The target was a bacterial DUF7718 domain-containing protein, possibly one domain of it: MRKKKRKQKSRVNSDKRLTQYNLSTNNRITYVYEHLPNKNTTEIICVSLDIKIIDDWVTIIYYDSHHSGILHRHTRIAYNDDADIVDYDRVKRKGTWNKLLHWAIEDIKNNYLWYKRKFLRLNKPLLKDIEVEEY

The starting binder was a nanobody, numbered sequentially here: QVQLQESGGGLVQAGGSLRLSCAVSGITVNEYIFYWYRQAPGKQRELVAIILFGGVTKYADSAKGRFTISRDNTKNTVYLQMDNLKPEDTAVYYCNALSTEGNYWGQGTQVTVSS

The site lay mainly on the target's strands. Binder Y35, Y37, N96 and L98 surrounded target K16, while I33, L98 and T100 rested against target L18. The nanobody's CDR2 loop reached target C46, T59 and Y62, and its K58 formed a salt bridge with target D64.

All structures and binding effects here were computed, and none was measured. Each mutant was built on and compared with the best design so far, called the template.

## Mutant 1: Y35R

Y35R was predicted to bind the target more loosely. The tyrosine had lain against target K16, whereas arginine paired with target E34. The pose shifted, and binder Y37 and N96 lost their hydrogen bonds to K16, a loss that the new contacts apparently could not repay.

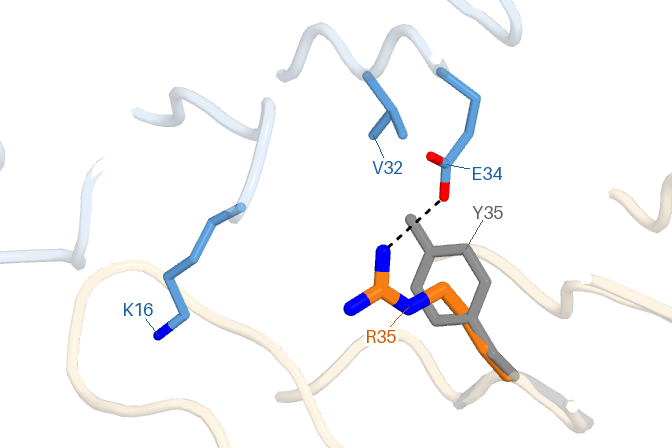
Y35R near target K16, V32 and E34, with the old side chain gray, the new orange and target residues blue. The close-ups each come from a single predicted structure, whose polar contacts are dashed; the discussion ignores those that don't recur across predictions.

## Mutant 2: I33Y and G54S

With I33Y and G54S, the binder likely ranked far below the template. I33 had packed on target L18, and G54's backbone had hydrogen-bonded to target R76. Both substitutions added bulk, but no reliable pose emerged to show which mattered.

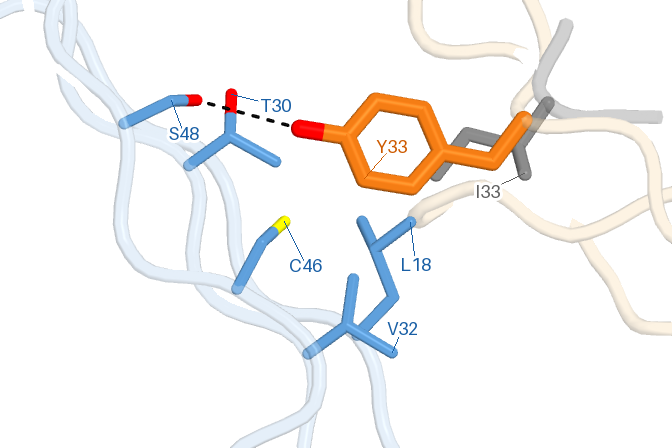
I33Y near target L18, T30 and V32.

## Mutant 3: F53W and G54S

F53W with G54S greatly impaired predicted binding. F53 had fitted against target Q20 and T30, its backbone bonded to target T59. The mutant could not be placed confidently; enlarging two adjacent residues may have crowded the loop.

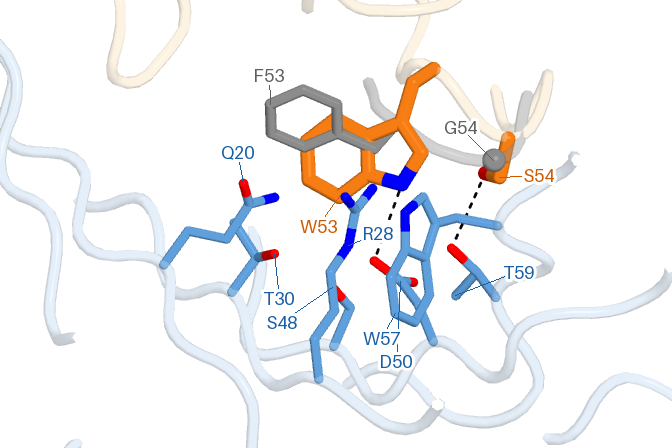
F53W and G54S near target Q20, T30 and T59.

## Mutant 4: T100S

Computed binding after T100S was stronger, and this mutant became the template. Threonine had packed on target L18, which serine only grazed. The pose shifted and binder I33 gained target V32, so removing a methyl group may have let the nanobody settle better.

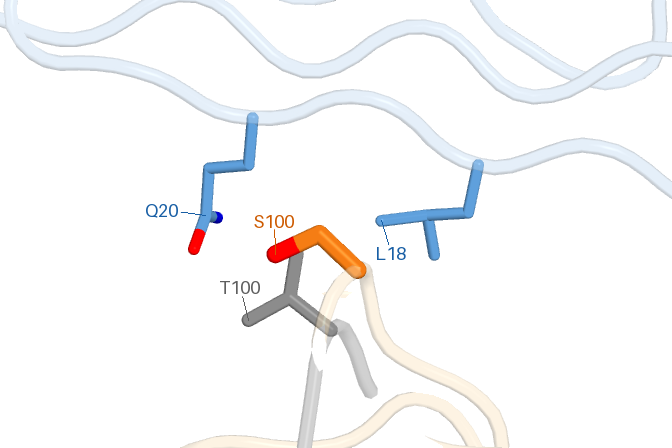
T100S near target L18 and Q20.

## Mutant 5: G54T and S100F

G54T with S100F was modelled to bind much more loosely, without a dependable pose. G54 had skimmed target W57, V58, T59 and R76, and S100 had brushed target L18. Either site might have lacked room for the larger residue.

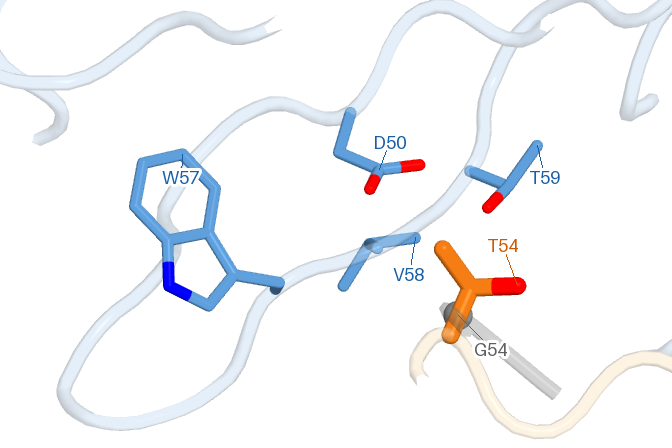
G54T, laid onto the template's pose, near target W57, V58 and T59.

## Mutant 6: L52M and S99M

With L52M and S99M, predicted binding fell far below the template's. M52 kept leucine's contact with target C46, and M99 reached target Q20 where serine had grazed L18. The pose shifted, however, separating binder I33 from target V32 and binder K58 from its packing on target I45. Those losses may explain the drop.

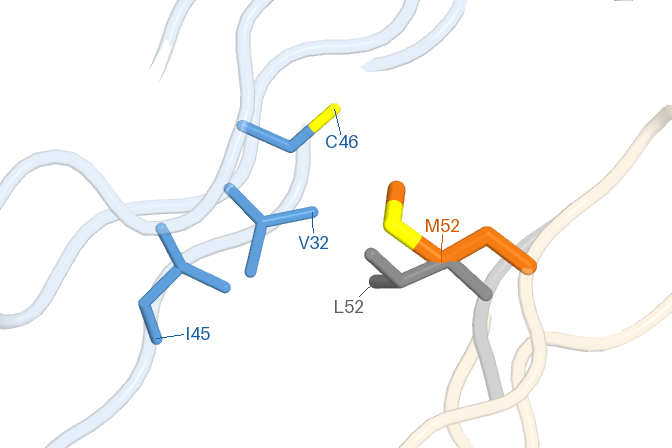
L52M near target V32, I45 and C46.

## Mutant 7: I33Y

I33Y alone severely impaired computed binding. Isoleucine had nestled against hydrophobic target L18 and V32; tyrosine gave no trustworthy pose, perhaps because its ring was too large. This substitution could therefore have accounted for mutant 2 without G54S.

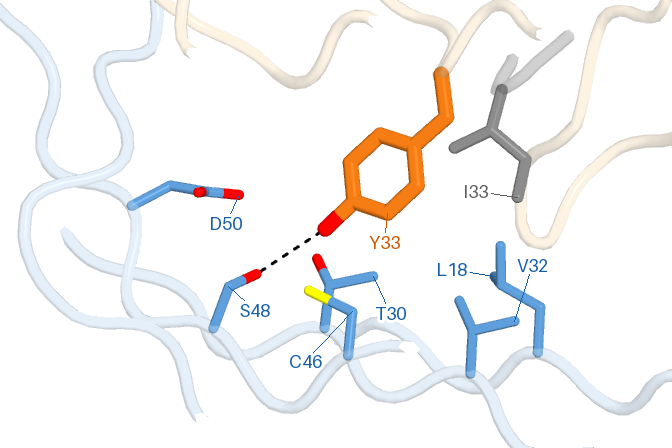
I33Y near target L18, V32 and C46.

## Mutant 8: I50V and S99N

Predicted binding after I50V and S99N was much weaker. Binder position 50 lost its faint contact with target I45, while N99 brushed target L18 as serine had. The pose shifted, but these small contact changes did not explain so large a drop.

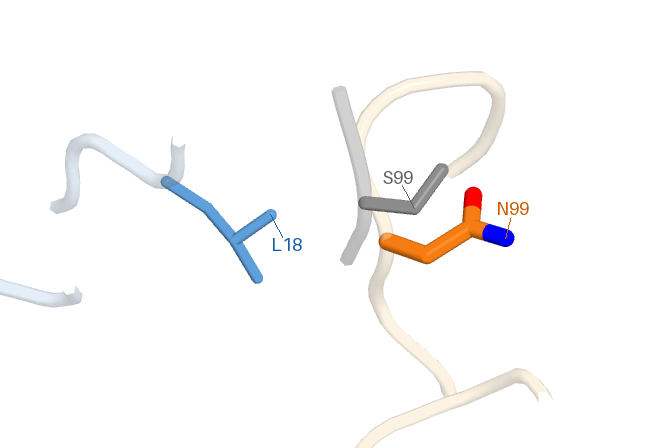
S99N near target L18.

## Mutant 9: K58N and S100Q

K58N with S100Q was expected to bind far more loosely, and its pose was uncertain. Besides its salt bridge to target D64, K58 had packed on target I45 and hydrogen-bonded to its backbone. Short, neutral asparagine could not supply that charge, although replacing the lightly touching S100 may also have contributed.

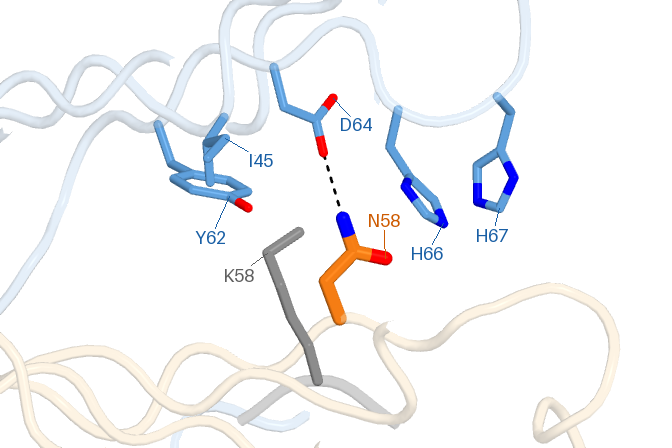
K58N near target I45, Y62 and D64.

## Mutant 10: S99L

With S99L, the binder likely ranked far below the template. Serine had only brushed target L18, yet leucine left no convincing pose. All three larger residues tried here appeared in poor mutants, suggesting limited room, though only leucine was tested alone.

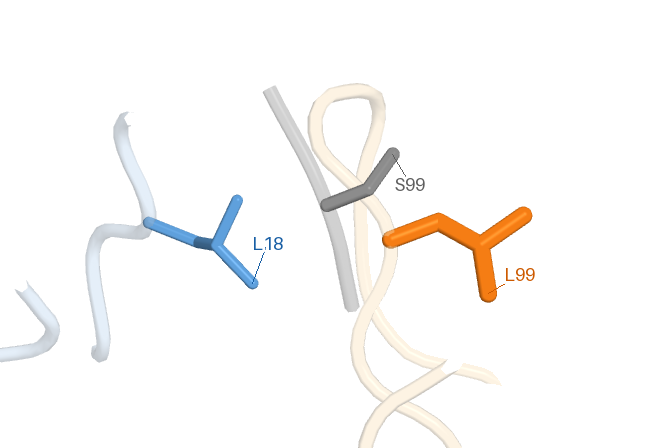
S99L near target L18.

## Mutant 11: K58R and S100T

K58R with S100T sharply impaired predicted binding and gave no reliable pose. Threonine merely restored the starting residue beside target L18, so this mutant differed from the confidently placed contacts of the starting design only through K58R. Arginine kept the charge, but its broader tip may not have fitted between target I45 and D64.

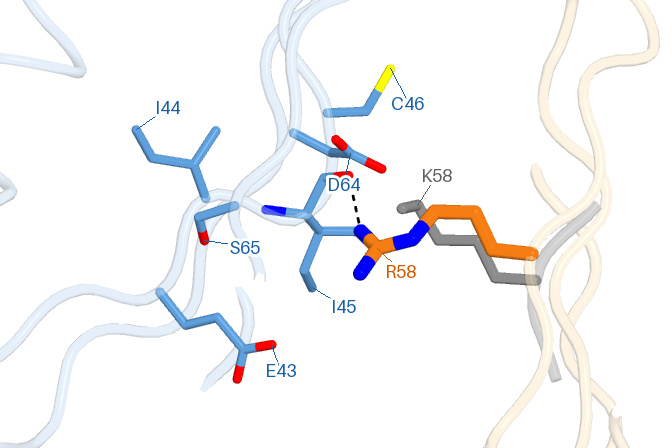
K58R near target I45, C46 and D64.

## Mutant 12: I33V and G55Y

Modelled binding after I33V and G55Y was stronger, making this the new template. Valine kept target L18 but gave up V32. G55 had made no steady contact, whereas tyrosine packed on target D56 and hydrogen-bonded to it. In the shifted pose, binder G54 also gained a backbone bond with target T59. The added contacts plausibly helped, but neither substitution was isolated.

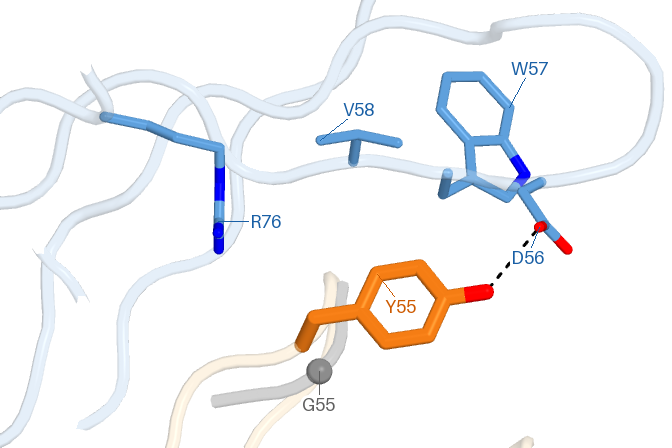
G55Y near target D56, W57 and R76.

## Mutant 13: V33Y and Y35F

V33Y with Y35F was predicted to bind far more loosely. F35 stayed against target K16. Y33 traded valine's contact with target L18 for T30, V32, C46 and a hydrogen bond to S48. The pose moved, and binder G54 lost its bonds to target T59 and R76. As before, tyrosine at 33 seemed hard to accommodate, although Y35F may have shared the blame.

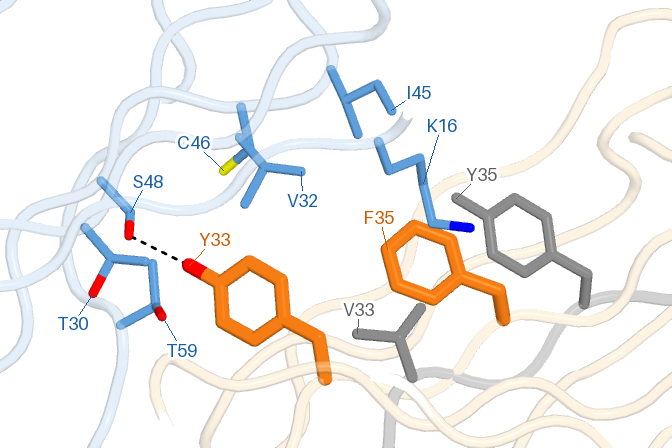
V33Y and Y35F near target K16, V32 and S48.

## Mutant 14: L52M and V56A

With L52M and V56A, the binder likely ranked above the template, and replaced it. Methionine left target C46 for T59 and Y62, which V56 had covered, while alanine touched target T59 and I77. As the pose shifted, binder F53 took over G54's backbone pairing with target T59, and binder N30 replaced Y55 in bonding to target D56. Shrinking residue 56 may have made room for methionine, which had stayed on C46 in mutant 6.

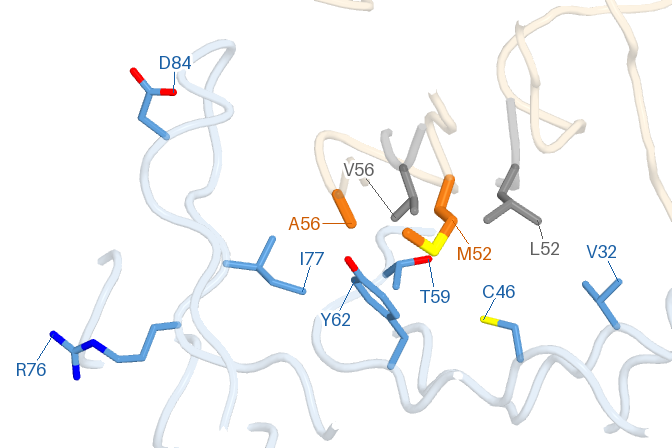
V56A and L52M near target T59, Y62 and I77.

## Mutant 15: Y55V and S100M

Y55V with S100M impaired computed binding. Y55 by now lay along target Y79, N80 and D81; valine retained only the last two. M100 packed on target L18, T19 and Q20, more extensively than serine, but binder M52 lost target T59 and binder L98 lost target V32. The lost packing probably outweighed the gains.

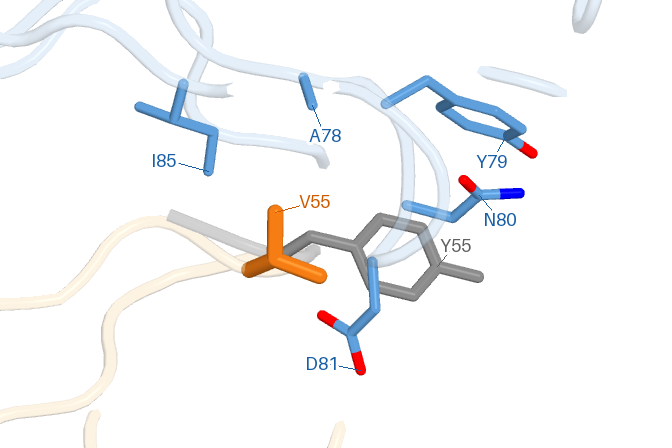
Y55V near target Y79, N80 and D81.

## Mutant 16: S100T

Predicted binding after S100T was about the same, and the template stayed. Threonine packed on target Q20, where serine had grazed L18 and Q20, and new contacts elsewhere with target V12 and N13 brought no clear benefit. Serine's earlier advantage thus seemed to depend on the surrounding design.

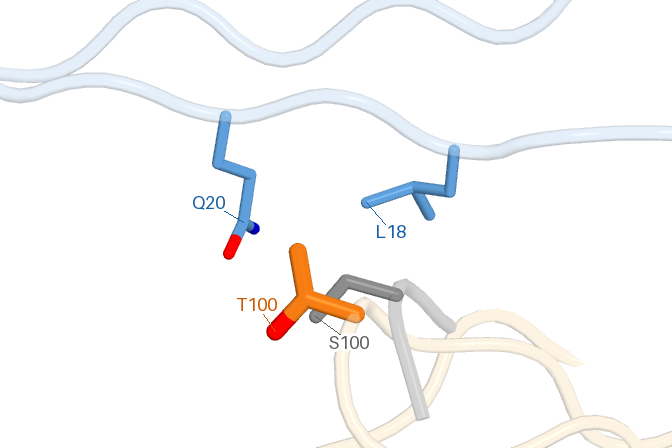
S100T near target L18 and Q20.

## What the predictions favored

The best design was mutant 14, carrying I33V, L52M, G55Y, V56A and T100S. It had a confident modelled interface and was predicted to bind far better than the start: QVQLQESGGGLVQAGGSLRLSCAVSGITVNEYVFYWYRQAPGKQRELVAIIMFGYATKYADSAKGRFTISRDNTKNTVYLQMDNLKPEDTAVYYCNALSSEGNYWGQGTQVTVSS

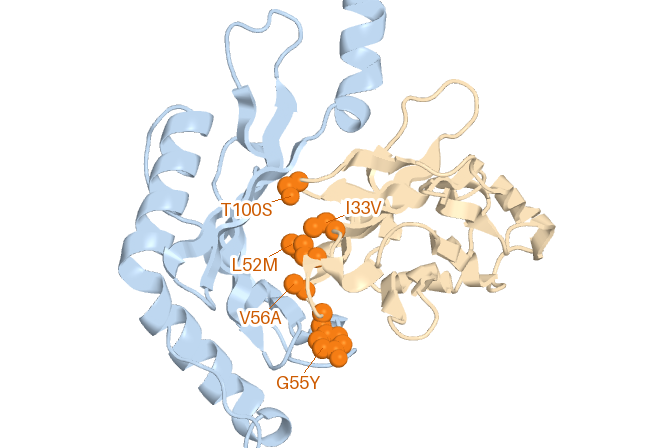
The final complex, with the target pale blue, the binder pale orange and side chains that differ from the start as orange spheres.

The predictions favored two main areas of contact. Target K16 was held by an aromatic ring at binder 35, hydrogen bonds from Y37, N96 and N103, and hydrophobic L98, which also covered target L18 and V32. Around target T59 and Y62, the preferred CDR2 combined flexible M52 with small A56 and backbone hydrogen bonds from F53 and T57. Alongside these, aromatic Y55 covered the target's Y79 loop, polar N30 bonded to target D56, and lysine at 58 paired with target D64.

Modest size was favored elsewhere: an aliphatic residue at binder 33, serine at 99, and serine or threonine at 100. Glycine at 54 was the safest choice, though it was never replaced alone. The predictions argued against tyrosine at 33, arginine at 35, replacing K58 and enlarging S99, and against gaining local contacts at the expense of established ones.